# Mutating an antibody Fv against a Pseudomonas DUF2513 protein

The target is a DUF2513 domain-containing protein from Pseudomonas.

Target sequence: MKRCLHFSAALLIYLEDTLDPLGADSYDLLNYFSDQLNAEEENEQALLQDRLSYHLAILEGAALIRGQTQEGDESLYYTLTWAGHDYLDAHRSDAPRSYAGLL

Starting Fv, with VH and VL each numbered sequentially: VH: EVQLVESGGGVVQPGGSLRLSCVASGFTFSRLNINWVRQAPGKGLEWVAFVSYDGDQKYYAESVRGRFTISRDDSKNTVFLQMDSLRPEDTAIYYCAKGVFQFLLGGAVYWLSHWGQGTLVTVSS VL: QSALTQPASVSGSPGQSITISCTGTSSEIENNRSISWYRQHPGEAPKAIIFDVSKRLSGISNRFSGSKFGNTASLTISGLQAEDEADYYCAAYAFKEHYLFGGGTKVTVL

Predicted complex (target, then binder):
Amino acid sequence: MKRCLHFSAALLIYLEDTLDPLGADSYDLLNYFSDQLNAEEENEQALLQDRLSYHLAILEGAALIRGQTQEGDESLYYTLTWAGHDYLDAHRSDAPRSYAGLL
Amino acid sequence: EVQLVESGGGVVQPGGSLRLSCVASGFTFSRLNINWVRQAPGKGLEWVAFVSYDGDQKYYAESVRGRFTISRDDSKNTVFLQMDSLRPEDTAIYYCAKGVFQFLLGGAVYWLSHWGQGTLVTVSS
Amino acid sequence: QSALTQPASVSGSPGQSITISCTGTSSEIENNRSISWYRQHPGEAPKAIIFDVSKRLSGISNRFSGSKFGNTASLTISGLQAEDEADYYCAAYAFKEHYLFGGGTKVTVL
Repeated sequence: MKRCLHFSAALLIYLEDTLDPLGADSYDLLNYFSDQLNAEEENEQALLQDRLSYHLAILEGAALIRGQTQEGDESLYYTLTWAGHDYLDAHRSDAPRSYAGLL
Repeated sequence: EVQLVESGGGVVQPGGSLRLSCVASGFTFSRLNINWVRQAPGKGLEWVAFVSYDGDQKYYAESVRGRFTISRDDSKNTVFLQMDSLRPEDTAIYYCAKGVFQFLLGGAVYWLSHWGQGTLVTVSS
Repeated sequence: QSALTQPASVSGSPGQSITISCTGTSSEIENNRSISWYRQHPGEAPKAIIFDVSKRLSGISNRFSGSKFGNTASLTISGLQAEDEADYYCAAYAFKEHYLFGGGTKVTVL
């Protein structure tokens, strides 16, 4: 799977806009992008879940985001790192104007 | 650690109502996606309802749609199941269970990580 | 929407391996990662033992393993012990849809 800069920017913007200091959990991300991309069919869901999983992994590997669990809660919560904020500040023009076609 | 404790079960006549509570404890900043799952005497598990941690998403099994209402009060770390128009087939132990989502390479996974001990609802004449 | 199909009971002798099947549609099983297994001892609440088809929860013995082939998920218990005597349920989840359980399998240790 190839890195998509538009999808990466959309993810980083969503995390920036998340007000909860814990960040966004996996349910939040899947729910949001499912609605934005209108991913209702089984094959669209599978494709979206693959794209989210891939981009979260490479963004975390690049130290732009951090995934954490809490004691007693196996849910993953994602936040921007300082480097993630710096990246987004420099690359906001990669953000999609519309989410149509990002799958 | 997350602990879930159900209450509000009891005996009620057909057509009656009960309100179940699920109190979550043992955490400070956990966000809880909560499911209700029931088990009729001598039967298997049946999913009943879901509410997301922010209350925006609610789903119901077809067998209870229009009769049951799930809600939450985050100030009390409590999820409610309002059960109206109860029928004998609603007789069961009702469990609340915490849902977990994770993104793993190749997709998201979901399971019910923590369960309460259940509360018994008996609907009989 | 129907339950996932499990055998009503499976039995084995101490030390043997047993396998519990869980069969559904392609959307419920074959094309679904959110397959989990729950163990319920008599009089107790269910407890998660396997998630993501094959991953054990913390504290679950490596005698428990999960797998999937086609429309069938399987739970295998090796080195069967008396404490494994319980009811076992598979479950499948579809995002924004129902959480679907199997009918349950009673495991008896002879």

Every structure and outcome described here comes from computational prediction, and none has been measured.

## The VL CDR1 edge

What happens when VL N32S shortens a polar side chain in CDR1?

The mutant ranks about the same as the starting Fv, which remains the working design. Neither asparagine nor serine holds a steady contact with the target. Elsewhere, VL Phe95 gains packing against target Glu40 and VL Glu97 against target Tyr27, but these additions bring no predicted advantage.

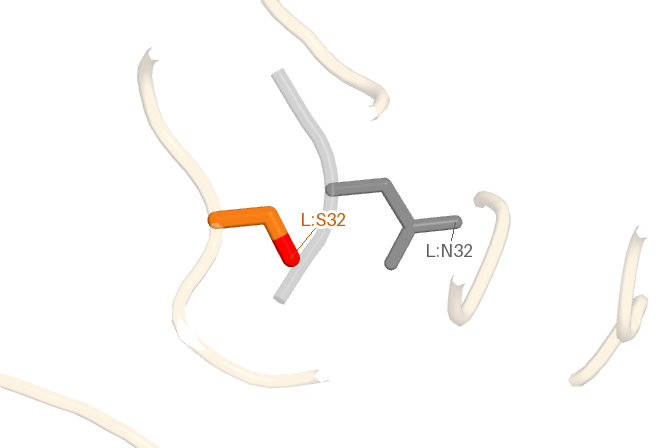
VL N32S is shown with the old side chain in gray and the new in orange; target residues, blue in these close-ups, are here too distant to be drawn. Here and below, any dashes link polar atoms that lie close in one sampled model; the text counts only contacts that most of the models share.

## VH CDR3 and CDR1 on the target's helices and loops

How does the design respond when VH G107S adds a side chain in CDR3?

It ranks worse. VH Gly107 makes a backbone hydrogen bond to Ser53 in a target helix, whereas the serine mutant cannot be placed reliably on the target. There are therefore no new contacts to compare, though the close approach may need glycine's small size or its backbone freedom.

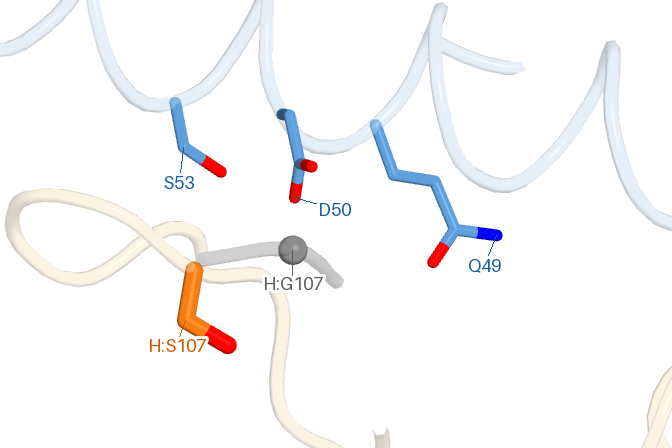
VH G107S is shown with target Gln49, Asp50 and Ser53.

What does VH G99Q do at another glycine in the same loop?

This mutant ranks better and becomes the working design. VH Gly99 only grazes target Ser75, while glutamine hydrogen-bonds to target Tyr27, so the gain plausibly comes from a polar side chain long enough to reach that partner.

The surroundings shift too. The backbone hydrogen bond to target Ser26 passes from VH Phe103 to VH Phe101, and packing is lost between VH Phe50 and target Tyr27 and between VH Tyr53 and target Asp28.

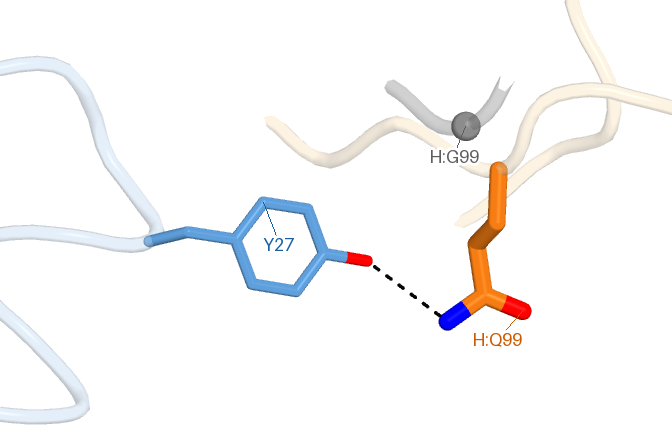
VH G99Q is shown beside target Tyr27.

Does the extra methyl group of VH S30T, in CDR1, make a difference?

The mutant scores level with the working design and is not kept. VH Ser30 has only a glancing contact with target Asp73, and threonine has no consistent partner. There seems to be little here to lose.

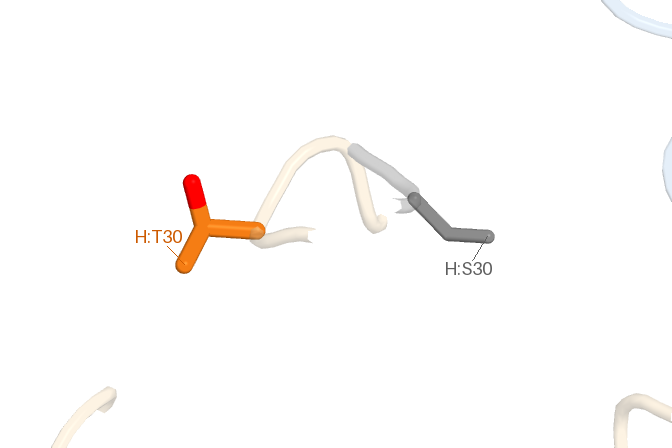
VH S30T is shown with the old binder laid onto the new pose and no target residue near enough to draw.

What follows when VH F101Y adds a hydroxyl to a CDR3 ring?

The mutant comes out behind in the prediction. VH Phe101 lies against target Ser26, Tyr27 and Leu30, with a hydrogen bond from its backbone to Ser26. Tyrosine still touches the first two but loses both Leu30 and the hydrogen bond, although VH Phe103 picks up a contact with that leucine. The longer, more polar side chain probably fits this partly nonpolar helix surface less well.

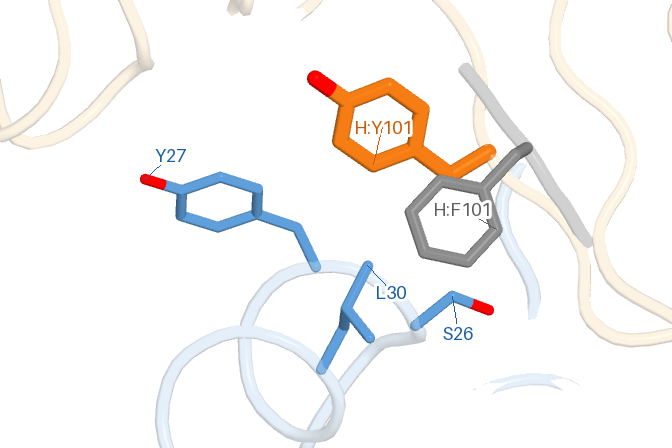
VH F101Y is shown with target Ser26, Tyr27 and Leu30.

## Around target Glu74

How does VH S113Q fare, with its longer side chain near the end of CDR3?

It scores below the working design. VH Ser113 scarcely reaches Glu74, in a target loop, while glutamine rests against it. The contacts do not explain the decline, but they do show that an added contact need not improve a design.

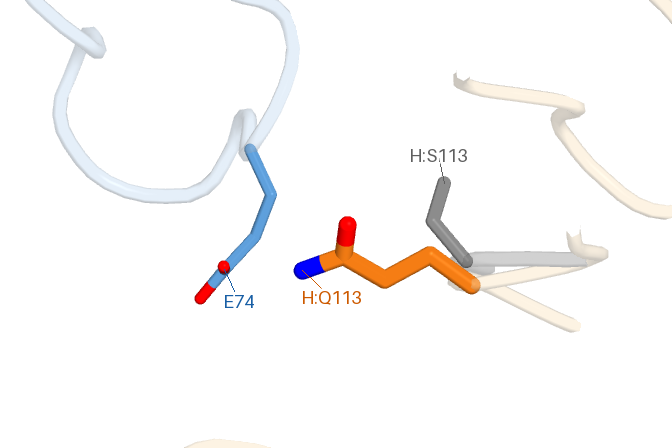
VH S113Q is shown next to target Glu74.

What is the effect of an aromatic ring in CDR2, introduced by VL L57F?

The ranking is essentially unchanged, and VL Leu57 stays. Leucine and phenylalanine both pack against target Glu74. A glutamate has nonpolar carbons beneath its charged tip, and either side chain appears to be an adequate neighbor.

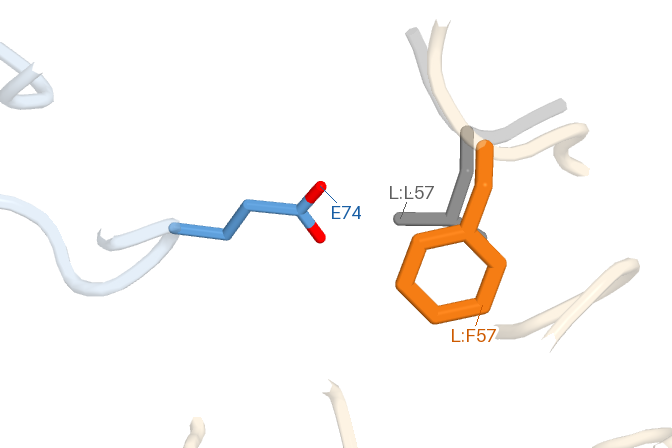
VL L57F is shown next to target Glu74.

## The VH CDR1 rim

Where does the design rank once VH F29W enlarges an aromatic side chain?

It ranks about where it did, so the mutation is not carried forward. VH Phe29 touches target Leu22, whereas tryptophan keeps no steady target contact. Since that loss has no evident cost, the contact probably contributes little.

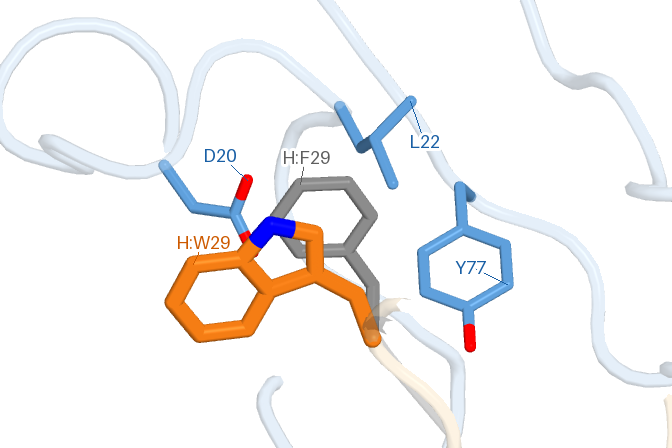
VH F29W is shown with target Asp20, Leu22 and Tyr77.

And what of VH S30K, which puts a positive charge next door?

This mutant comes out even in the prediction, and serine is retained. The faint contact between VH Ser30 and target Asp73 disappears, and lysine forms no lasting salt bridge in its place. Together with the threonine result, this suggests that the position lies outside the important part of the interface.

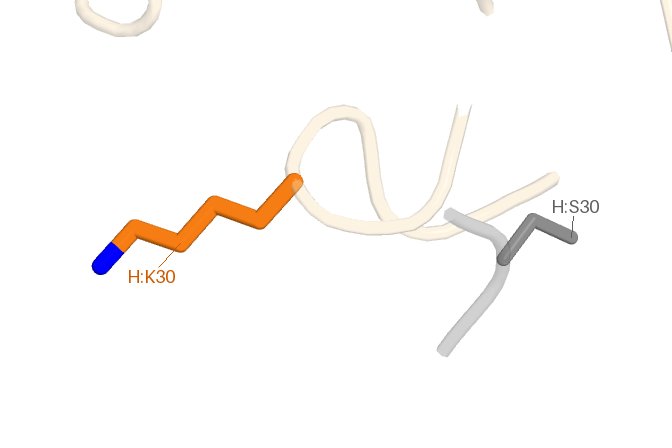
VH S30K is shown with the old binder superimposed on the new pose and no target residue within drawing range.

## The CDR3 loops of VH and VL

What happens when VH F103A trims a ring to a methyl group?

The mutant ranks worse. VH Phe103 spans target Ser26, Leu52, Ser53 and Leu56, and alanine reaches only Ser53. VH Tyr53 also loses its packing with target Tyr27, and VH Phe101 its backbone hydrogen bond to target Ser26.

New packing between VH Tyr110 and target Tyr27, and a hydrogen bond from the VL Ser58 backbone to target Glu74, do not compensate. The target's two leucines seem to need a large hydrophobic side chain to cover them.

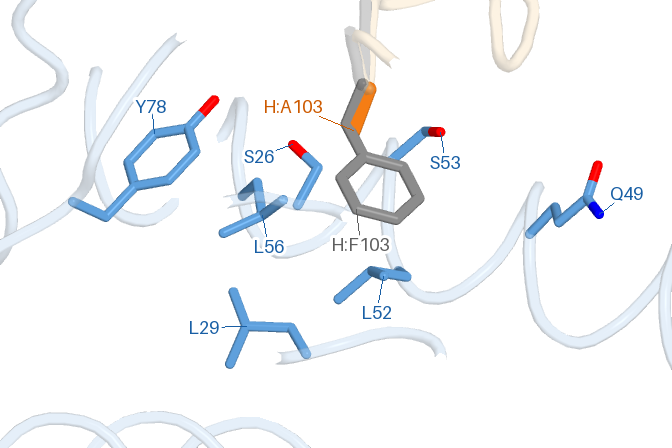
VH F103A is shown among target Ser26, Leu29, Gln49, Leu52, Ser53, Leu56 and Tyr78.

How does VL F95K do, placing lysine near a run of target glutamates?

It comes out behind in the prediction. VL Phe95 lies across target Glu41, Glu42 and Gln45, while lysine merely brushes Glu42 and makes no salt bridge. VH Asn33 gains a hydrogen bond to target Tyr27, but VH Ala108 loses contact with target Gln49. A broad ring apparently suits this patch better than a flexible chain, even one of complementary charge.

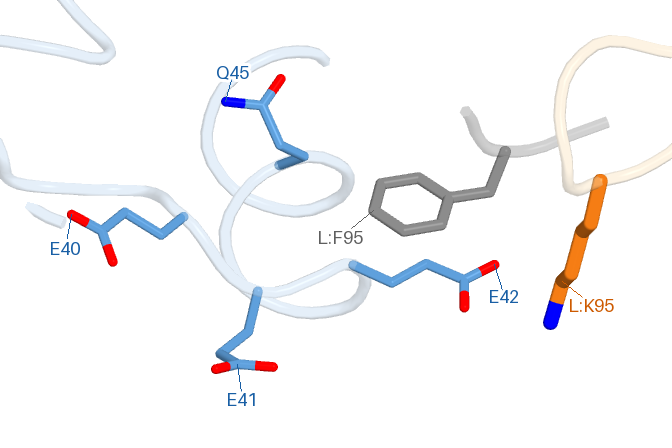
VL F95K is shown with target Glu40, Glu41, Glu42 and Gln45.

Does it matter when VH Q99E turns an amide into a carboxylate?

The mutant scores on a par with the working design, which keeps VH Gln99. Both side chains hydrogen-bond to target Tyr27. They have nearly the same reach and both can accept a hydrogen bond, so those shared features probably count for more than charge.

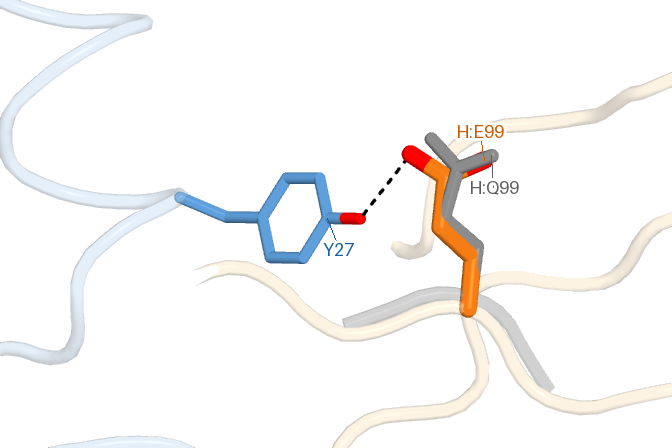
VH Q99E is shown beside target Tyr27.

What results when VH W111K exchanges an indole ring for a charged chain?

The design ranks worse. VH Trp111 packs against target Glu74, and lysine replaces that packing with a salt bridge to the same residue. Charged groups must give up some water to pair, and a flexible lysine must give up motion, so the bridge may be worth less than the ring's broad surface.

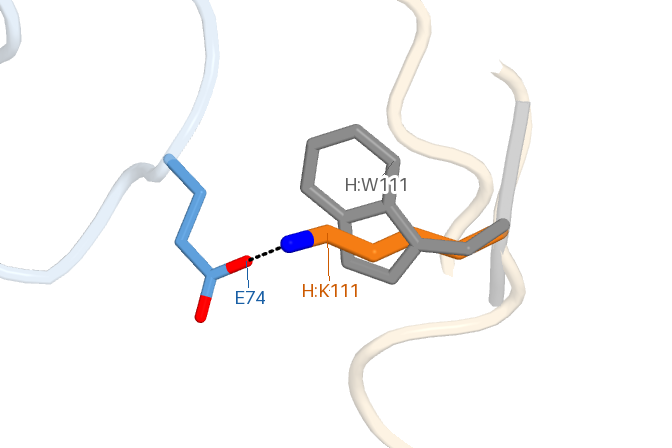
VH W111K is shown with target Glu74.

How does the two-ring side chain of VH F101W compare with phenylalanine?

It scores far below the working design. VH Phe101 contacts target Ser26, Tyr27 and Leu30 and makes its backbone hydrogen bond to Ser26, but the tryptophan mutant yields no trustworthy arrangement of the complex. Its contacts cannot be read, though the tyrosine result also suggests that room here is limited.

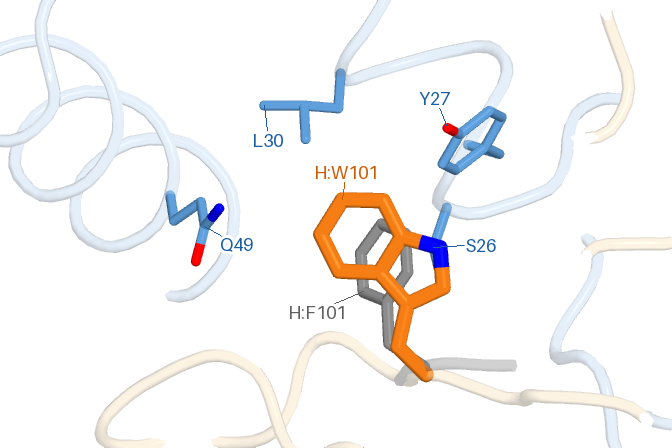
VH F101W is shown with target Ser26, Tyr27, Leu30 and Gln49.

## Around target Tyr27

What does VH Y53R do by bringing arginine into CDR2?

The mutant scores above the working design and replaces it, now carrying VH G99Q + Y53R. VH Tyr53 rests against target Tyr27 and hydrogen-bonds to target Asn31. Arginine gives up that hydrogen bond, keeps the packing and forms salt bridges with target Asp25 and Asp28. The likely advantage is that it adds charge pairing while preserving packing, which neither lysine replacement of an aromatic residue achieves.

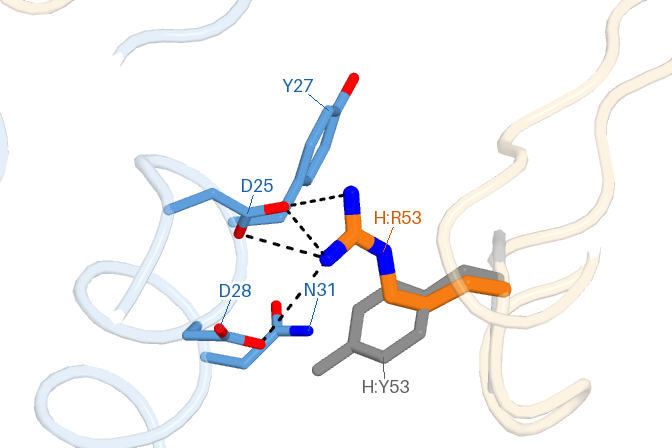
VH Y53R is shown with target Asp25, Tyr27, Asp28 and Asn31.

What happens when VH F101L replaces the ring with a branched aliphatic side chain?

The mutant ranks far better and becomes the working design. VH Leu101 keeps the same partners as phenylalanine, target Ser26, Tyr27 and Leu30, along with the backbone hydrogen bond to Ser26. Nearby, VH Phe103 gains packing with target Leu30 and Gln49, and VH Ala108 gains a backbone hydrogen bond to target Ser53. VH Val2 loses contact with target Gly72.

A smaller hydrophobic residue may let the rest of CDR3 settle more closely onto the target's helices. That reading fits the whole series, in which each step up in size, from leucine through phenylalanine and tyrosine to tryptophan, fares worse.

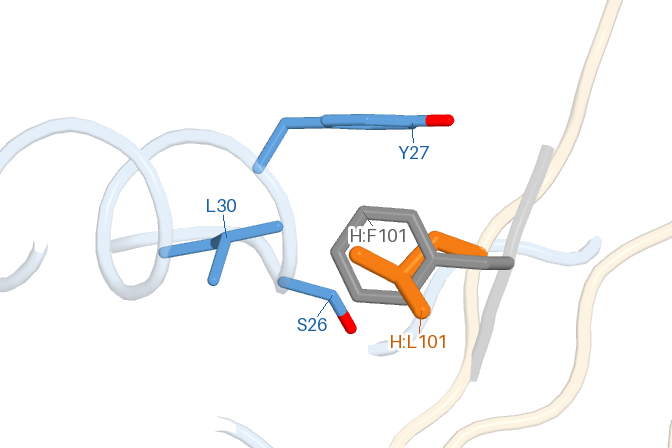
VH F101L is shown with target Ser26, Tyr27 and Leu30.

## The whole interface

The best design overall carries VH Y53R + G99Q + F101L. It ranks far better than the starting Fv, and its interface is predicted with confidence.

Final sequence: VH: EVQLVESGGGVVQPGGSLRLSCVASGFTFSRLNINWVRQAPGKGLEWVAFVSRDGDQKYYAESVRGRFTISRDDSKNTVFLQMDSLRPEDTAIYYCAKQVLQFLLGGAVYWLSHWGQGTLVTVSS VL: QSALTQPASVSGSPGQSITISCTGTSSEIENNRSISWYRQHPGEAPKAIIFDVSKRLSGISNRFSGSKFGNTASLTISGLQAEDEADYYCAAYAFKEHYLFGGGTKVTVL

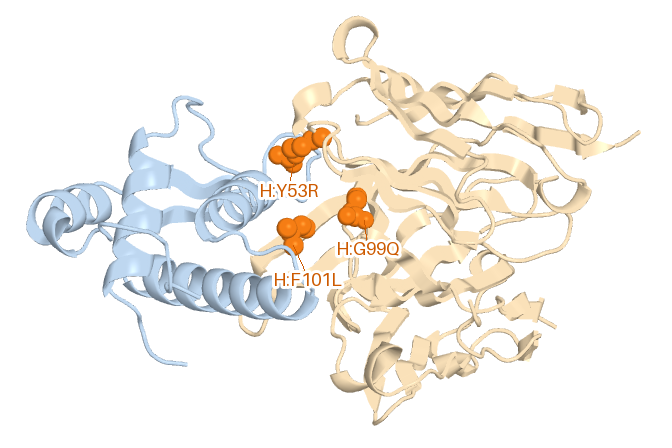
The whole complex is shown with the target in pale blue, the binder in pale orange and the side chains that differ from the start as orange spheres.

The predictions favor a binder whose VH CDR3 fits closely against the target's helices. That means a compact hydrophobic leucine at VH 101 against target Ser26, Tyr27 and Leu30, and a large phenylalanine at VH 103 over target Leu52 and Leu56. Glycine is preferred to serine at VH 107, whose backbone joins that of VH Ala108 in hydrogen-bonding to target Ser53. At VH 99, either glutamine or glutamate supplies a hydrogen bond to target Tyr27.

Positive charge is favored at VH 53, where arginine pairs with target Asp25 and Asp28. In the model, VH Arg31 also bridges target Asp20, Asp25 and Asp28, and VH Lys98 pairs with target Asp73, though no mutant tests either. Against the target's glutamates, the predictions prefer the aromatic packing of VL Phe95 and VH Trp111.

The mutations tried at VH 29, VH 30, VL 32 and VL 57 make little difference. The changes to avoid, according to the predictions, are larger rings at VH 101, alanine at VH 103, serine at VH 107, glutamine at VH 113, and lysine in place of the rings at VL 95 and VH 111, however acidic their surroundings.